Scientist: The target is the UPF0292 protein Arcve_1934 from Archaeoglobales: MNLEEFFEFVEIIDELRVRAEEGAVIIVEGSKDVEALRELGVQGEILKASALPTPLIVDEVGAREVIILTDWDRRGEILEKDLVRKFSSWGITPDVRIRKRLFALISKEITSIENLSAYYFRVRDELGRKRI

The starting minibinder is: SEEEEELKRKLKEIAKRVREVIKEGKKNEDYKKKLLETLDLYDEVFKAKYPISEASRLLAQAILRLAKGDFEEAKEILKEVEEKFL

Here is the predicted structure of the unmutated complex.
């Protein structure tokens, strides 16, 4: 990842921080994904799809804004589509665009949300050590 | 609180570095590396609450605008932060 791409990555993470602070609910697969987002300064409510059946996740979120951040593998894609379908049946349109934007930047390097924080700090440190 | 005052000091330092980059202009070798270093300091304030969180968000936007070469927009954002929060 070059410096320009890293600044775009920072912009996406900053959007997550802001929207979570404003009350958006983020849905990830498991506990390690939550830990990764917390290490990146994402506070707010993060729900684990591994902890609840999809209908109960939708009920827990209620009318709040929702952002889906499942892994960028086949299982994560299936889960994303299932969540979108369930939320849509209740008139809620979850945000799936952040997940897509992240994939466009990082797909050659990582495929899971749990690796986001380690990747972020690794790239930041690598770019900080380069002579420009 | 002591923690809040430390976060305010970091916020002021971020704003100072943004102002310095704006003033020095587009020296590719220096300013983007300085923006990267300023982001290290920004990462230390990510747990802040309002109003520090809003000021820090605006400064992150200014940093990102400078990284894209949008100096005039970054100036406007910095002015807003300095007037409302600093």
């Amino acid at each position: 990842m070059n410096l320009e791409e890293f600044f775009e990555f920072v912009e996406i993470i900053d959007e997550l921080r802001v929207r979570a602070e404003e009350g958006a609910v983020i849905i990830v697969e498991g506990s390690k994904d939550v830990e990764a987002l917390r290490e990146l300064g994402v506070q707010g409510e993060i729900l684990k799809a591994s902890a609840l059946p999809t209908p109960l996740i939708v009920d827990e979120v209620g009318a709040r804004e929702v952002i889906i951040l499942t892994d960028w593998d086949r299982r994560g894609e299936i889960l994303e589509k299932d969540l979108v379908r369930k939320f849509s049946s209740w008139g809620i349109t979850p945000d799936v665009r952040i997940r897509k934007r992240l994939f466009a930047l990082i797909s050659k390097e990582i495929t899971s949300i749990e690796n986001l924080s380690a990747y972020y700090f690794r790239v930041r440190d690598e770019l900080g050590r380069k002579r420009i | 609180s002591e923690e809040e005052e430390e976060l305010k000091r970091k916020l002021k330092e971020i704003a100072k570095r943004v102002r310095e980059v704006i003033k020095e202009g587009k020296k590719n070798e220096d300013y983007k590396k300085k923006l990267l270093e300023t982001l290290d300091l920004y990462d230390e304030v990510f747990k802040a609450k309002y109003p520090i969180s809003e000021a820090s968000r605006l400064l992150a936007q200014a940093i990102l605008r400078l990284a894209k070469g949008d100096f005039e927009e970054a100036k406007e954002i910095l002015k807003e932060v300095e007037e409302k929060f600093l």

Where do they meet?

Colleague: Binder helices 2 and 3 face a mostly helical site. It includes the target's hydrophobic L3, F6, F7, V10 and L127, its aromatic Y120 and F121, and its charged E11, D14, R17 and R124. All structures here are modeled, and every effect on binding is a prediction.

Scientist: Does D43F, in helix 2, make the binder stickier?

Colleague: No, it is predicted to be about equally sticky. D43 forms a salt bridge with target R124 and a hydrogen bond with target Y120. Phenylalanine trades these for nonpolar contact with target L40 and Y120, while binder I52 gains contacts, perhaps compensating. The starting design remains the incumbent.

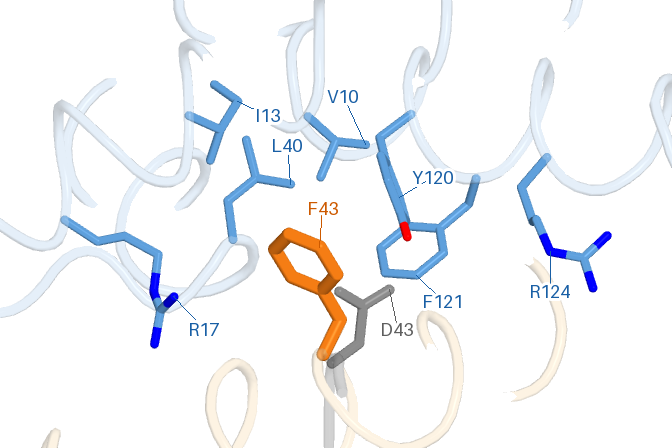
D43F near target L40, Y120 and R124, with the old side chain gray, the new one orange and target residues blue. Throughout, dashed lines are the polar contacts of just the one model drawn; some don't hold up in repeat predictions, and the text doesn't count them.

Scientist: Should L35F, also in helix 2, be considered a gain-of-binding variant?

Colleague: No, it loses predicted binding. L35 rests against target F7, and the variant cannot be placed reliably. The ring may be too bulky there. Leucine stays.

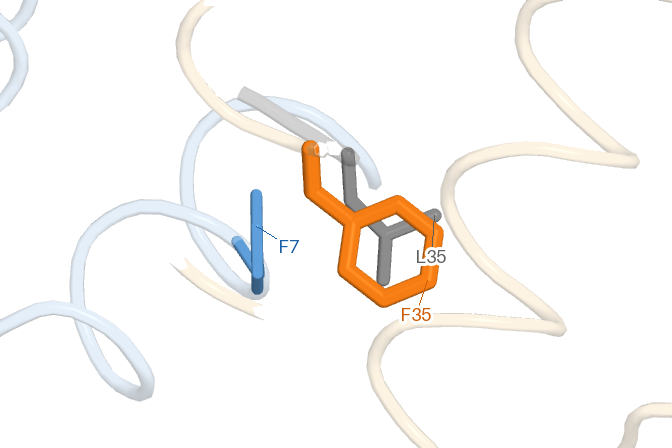
L35F beside target F7.

Scientist: Would F46H in helix 2, with A67G in helix 3, likely compromise the hold?

Colleague: Unlikely; the modeled hold tightens greatly. Histidine keeps the contact with target R17 and adds a backbone hydrogen bond with target Q43. A67 leaned on target F7, which glycine only grazes, and binder L36 now reaches that ring. A more polar residue at 46 or extra room at 67 could help, but neither is isolated. Both enter the incumbent.

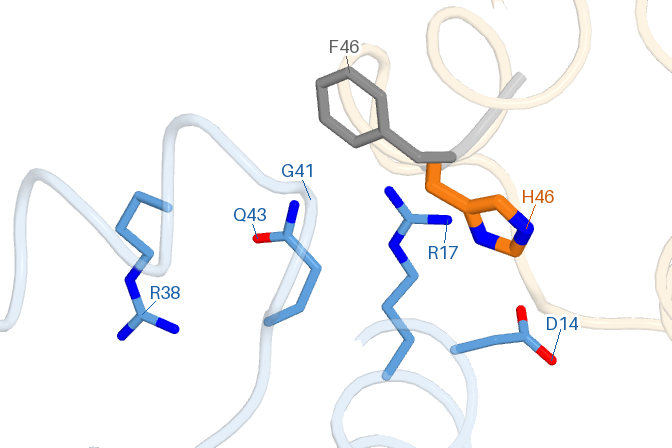
F46H among target R17, G41 and Q43.

Scientist: If we make Y42E in helix 2, do we lose affinity?

Colleague: Yes, predicted affinity falls sharply. Y42 hydrogen-bonds to target D14, and the variant has no dependable pose. Glutamate probably replaces a hydrogen-bond donor with a repelling charge. Tyrosine stays.

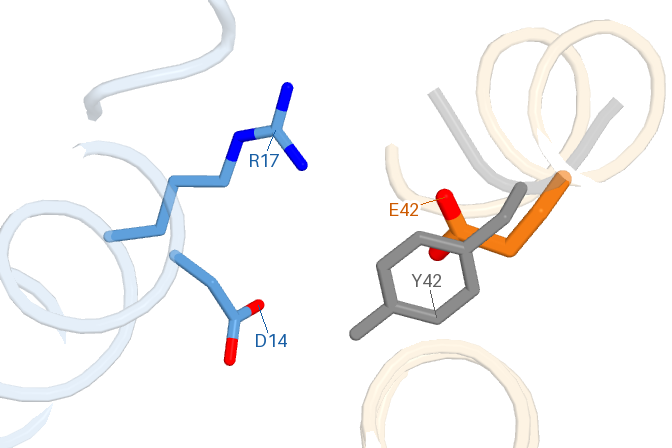
Y42E near target D14 and R17.

Scientist: Explain whether L35V gains or loses affinity against the incumbent.

Colleague: It loses a great deal of predicted affinity. Valine still meets target F7, but binder Y42 loses its hydrogen bond to target D14, and binder I52 leaves target V18. Given the phenylalanine result, this position seems sensitive to shape, so L35 remains.

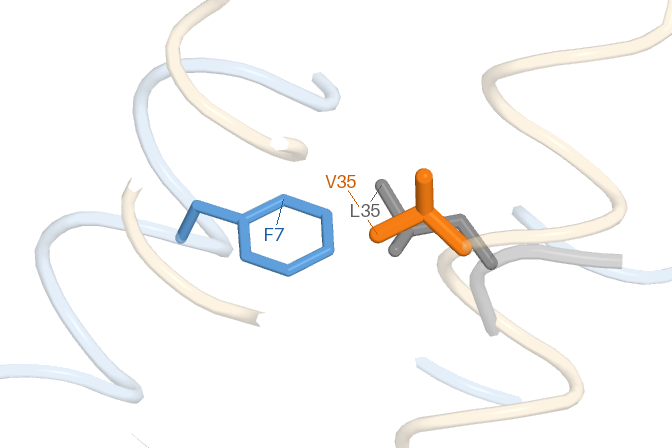
L35V beside target F7.

Scientist: True or false: L36V, E37F and L39K together, all in helix 2, would favor binding.

Colleague: False; they are predicted to disfavor it strongly, and no reliable pose emerges. L36 and L39 cover the target's hydrophobic patch around F6 and F7, whereas E37 only brushes target R124. Shortening one leucine and charging the other plausibly spoils that cover, though the blame cannot be divided. None is kept.

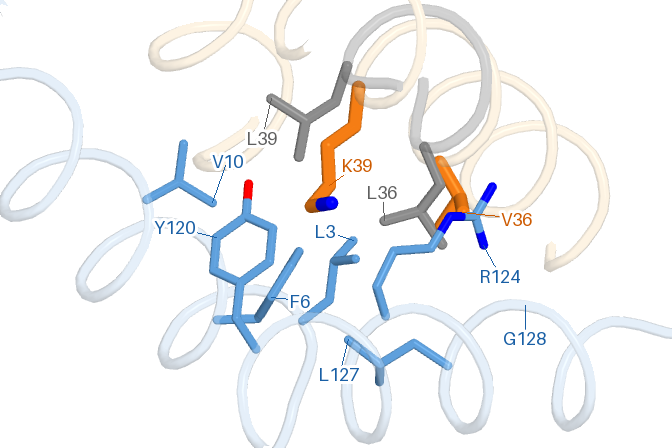
L36V and L39K laid onto the earlier design's pose, near target L3, F6, V10 and L127.

Scientist: Does L64R, in helix 3, make it stickier?

Colleague: No, the prediction is less sticky. Arginine keeps leucine's contacts with target V10 and E11 and adds a salt bridge to target D14. That bridge may not repay the cost of partly burying a charge. Leucine stays.

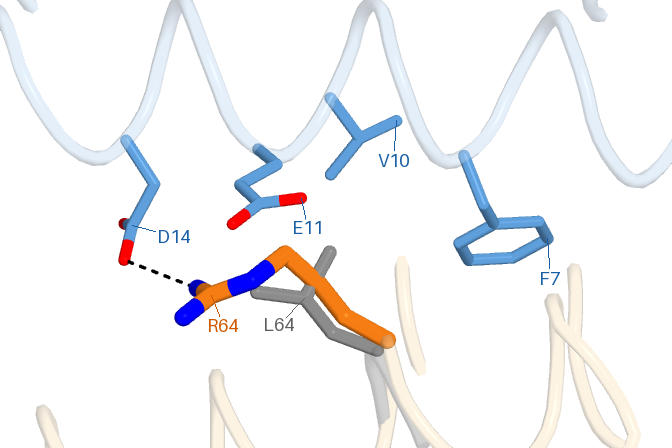
L64R near target V10, E11 and D14.

Scientist: Is K47I, in helix 2, a gain-of-binding variant?

Colleague: Yes, it gains predicted binding. Lysine hardly reaches target E39 and G41, whereas isoleucine settles against target F121. That nonpolar contact may help in this design, and I47 joins the incumbent.

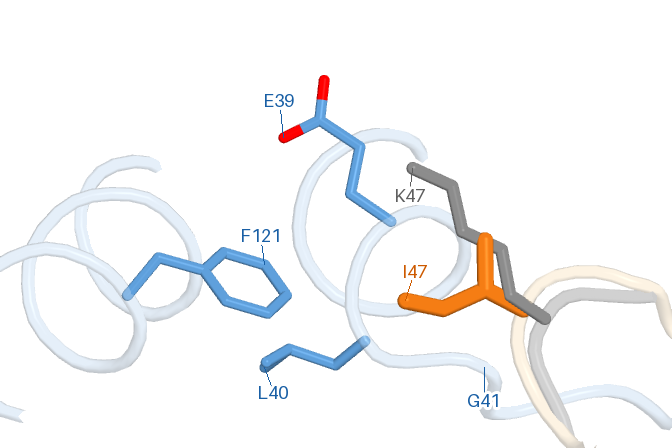
K47I near target E39, G41 and F121.

Scientist: Would D40L in helix 2, with A60L in helix 3, compromise the hold?

Colleague: Yes, severely, in the prediction. L40 on the binder touches target F6 and R124 but gives up aspartate's salt bridge to R124. L60 puts a greasy side chain against target D14, and binder K68 loses its bridge to target E11. Either mutation could be responsible, and both are dropped.

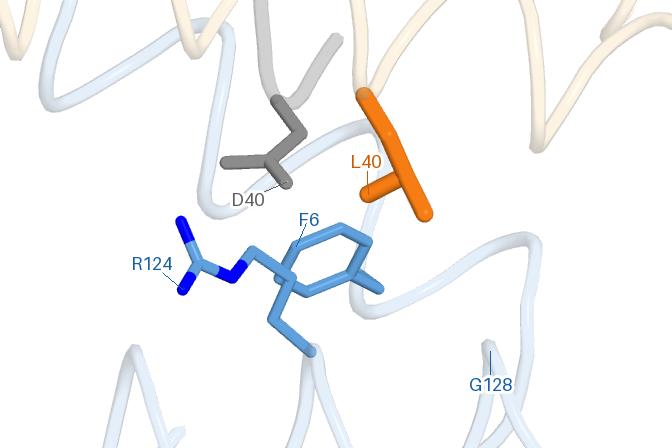
D40L near target F6, R124 and G128.

Scientist: If we make I47Y and G67Y, do we lose affinity?

Colleague: Yes, expected affinity drops steeply, and the binder's placement becomes uncertain. I47 lay against target F121, and G67 just skimmed target F7. A large ring could crowd either spot, but this trial cannot say which. The incumbent stands.

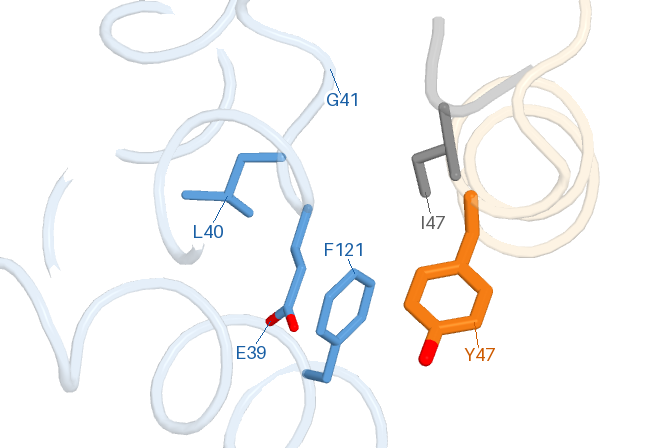
I47Y near target L40, G41 and F121.

Scientist: Does D43E gain or lose affinity?

Colleague: It loses much of its predicted affinity. Like the incumbent's aspartate, glutamate bridges target R17 and R124 and hydrogen-bonds to target Y120, so its own contacts do not explain the loss. Elsewhere, binder L36 leaves target F7 and binder I52 loses a backbone hydrogen bond with target E21. Keeping those bridges with a longer side chain might shift the binder. D43 stays.

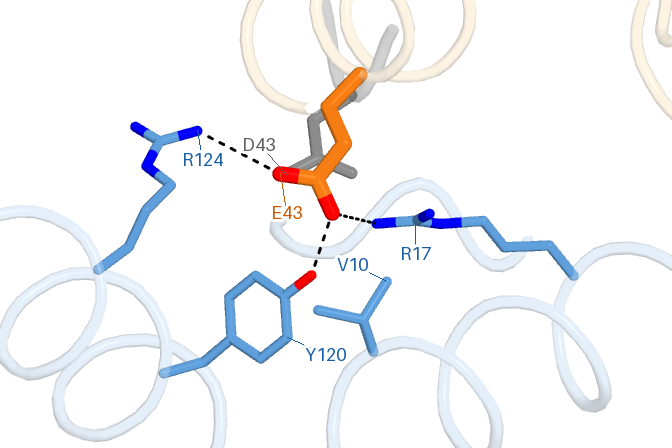
D43E among target R17, Y120 and R124.

Scientist: True or false: K49G, in the loop after helix 2, would favor binding.

Colleague: True, as modeled. Lysine lies against target Q43 and glycine scarcely meets it, so contacts offer no clear reason. Glycine may let the loop turn more comfortably. It is carried forward.

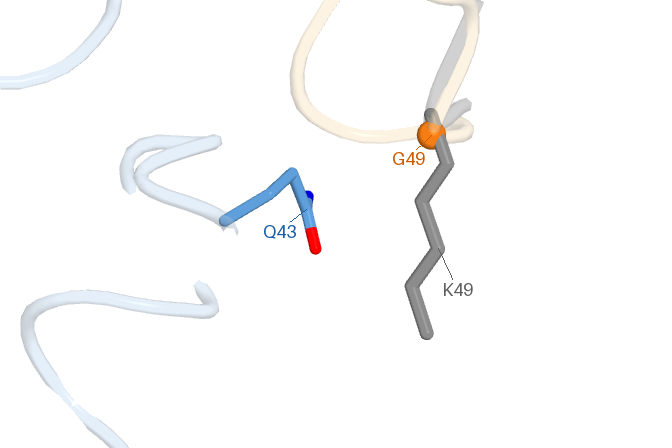
K49G beside target Q43.

Scientist: Do L64F and K68E, both in helix 3, make it stickier?

Colleague: No, predicted stickiness is about the same. Phenylalanine keeps the contacts with target V10 and E11 and extends to D14. K68E turns a salt bridge with target E11 into a like-charge encounter, but binder R65 takes over the bridge. These effects may offset each other. Neither mutation is kept.

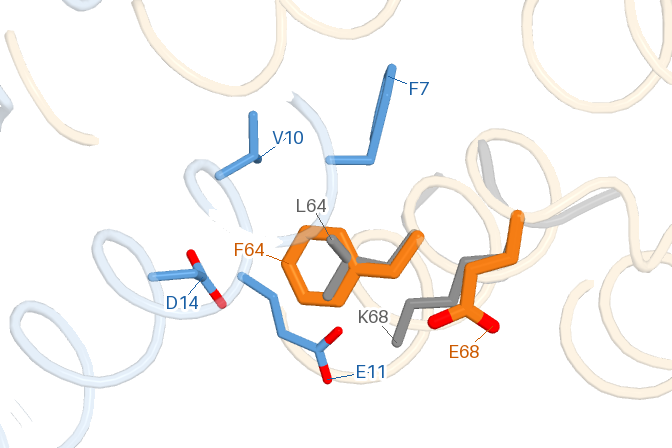
L64F and K68E near target V10, E11 and D14.

Scientist: Do V45I in helix 2, S53T in the loop and V81A in helix 4 together make a gain-of-binding variant?

Colleague: Yes, computed binding improves. None of these positions touches the target consistently, before or after, so contacts cannot account for it. The effect may come through the binder's own fold. All three enter the incumbent.

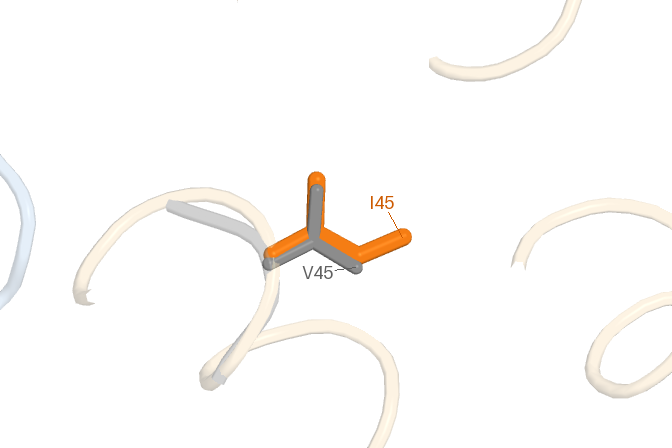
V45I, with no target residue close enough to be drawn.

Scientist: Would the reversal I47K compromise the hold?

Colleague: Unlikely; the modeled hold stays about the same. The contact with target F121 disappears, and lysine only skirts target R38, E39, G41 and Q43. Isoleucine's earlier advantage therefore seems to depend on the surrounding sequence, which has since changed. The incumbent keeps I47.

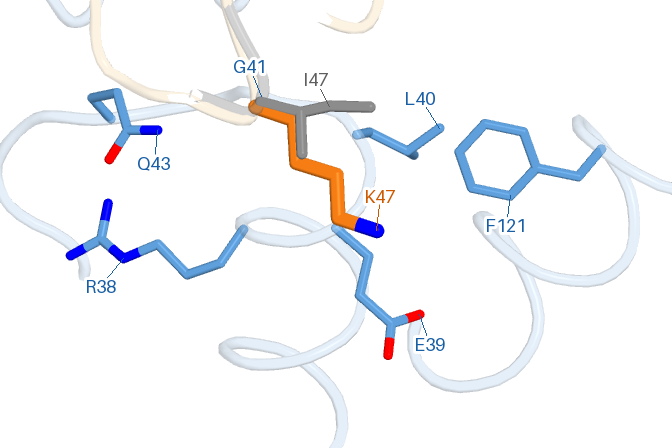
I47K near target E39, Q43 and F121.

Scientist: If we make L35M, L39Q and L64H, do we lose affinity?

Colleague: Yes, predicted affinity falls. Methionine still meets target F7, but glutamine gives up target F6 and R124. Histidine leaves target V10 and hydrogen-bonds to target D14, while binder Y42 loses its own bond there. Thinner hydrophobic cover is a plausible cause, though no single mutation is isolated. All three leucines remain.

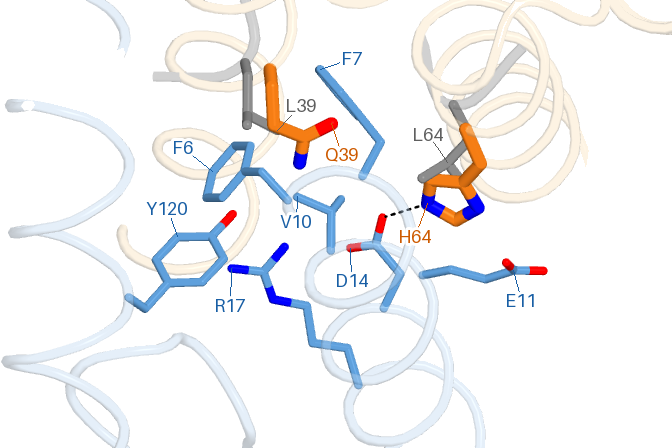
L39Q and L64H near target F6, F7, V10 and D14.

Scientist: True or false: I63P, in helix 3, would favor binding.

Colleague: False; it is predicted to disfavor binding heavily. I63 has only a glancing contact with target F7, and proline has no consistent contact. Proline lacks the backbone hydrogen a helix needs, so it probably distorts helix 3. Binder L39 also loses target F6 and R124. Isoleucine stays.

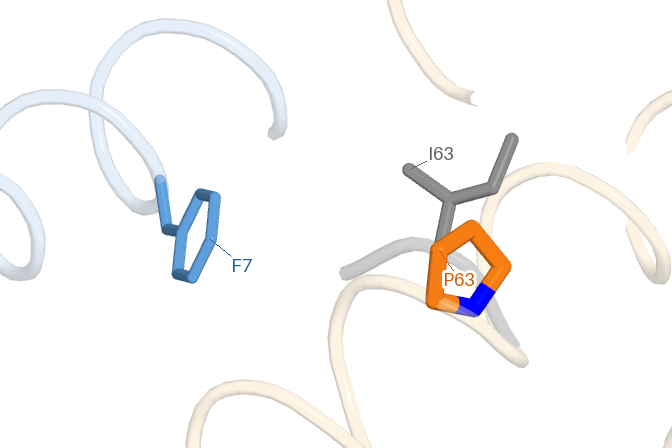
I63P near target F7.

Scientist: Which design comes out best overall?

Colleague: The one carrying V45I, F46H, K47I, K49G, S53T, A67G and V81A. It is predicted to bind far better than the start, with a confidently modeled interface: SEEEEELKRKLKEIAKRVREVIKEGKKNEDYKKKLLETLDLYDEIHIAGYPITEASRLLAQAILRLGKGDFEEAKEILKEAEEKFL

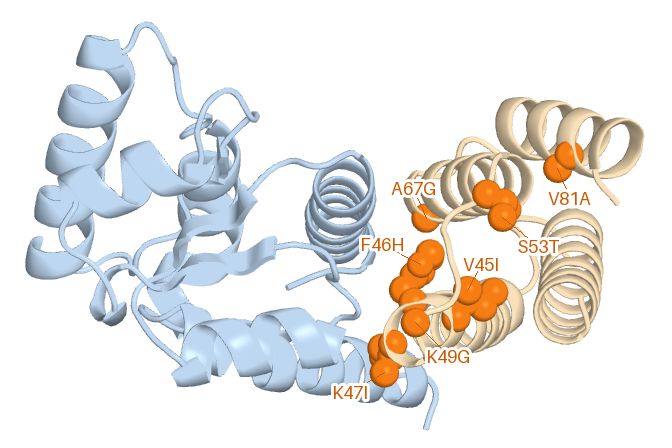
The final complex, with the target pale blue, the binder pale orange and side chains that differ from the start as orange spheres.

Scientist: So what does this target want from a binder?

Colleague: The predictions favor leucines at binder positions 35, 36 and 39 over the target's F6, F7 and neighboring hydrophobic residues, and a nonpolar residue at 64 against target V10. Around that core, they favor binder Y42 hydrogen-bonding to target D14, D40 and D43 pairing with the target's arginines, and a positive residue near target E11. Phenylalanine at 43 is tolerated in the starting design.

They also favor H46 together with G67, and glycine at loop position 49. Isoleucine at 47 can reach target F121 but appears dispensable later on. They disfavor valine or phenylalanine at 35, glutamate at 42 or 43, arginine at 64 and proline at 63. An added salt bridge is no guarantee of better predicted binding, so preserve the hydrophobic fit and the helices that support it.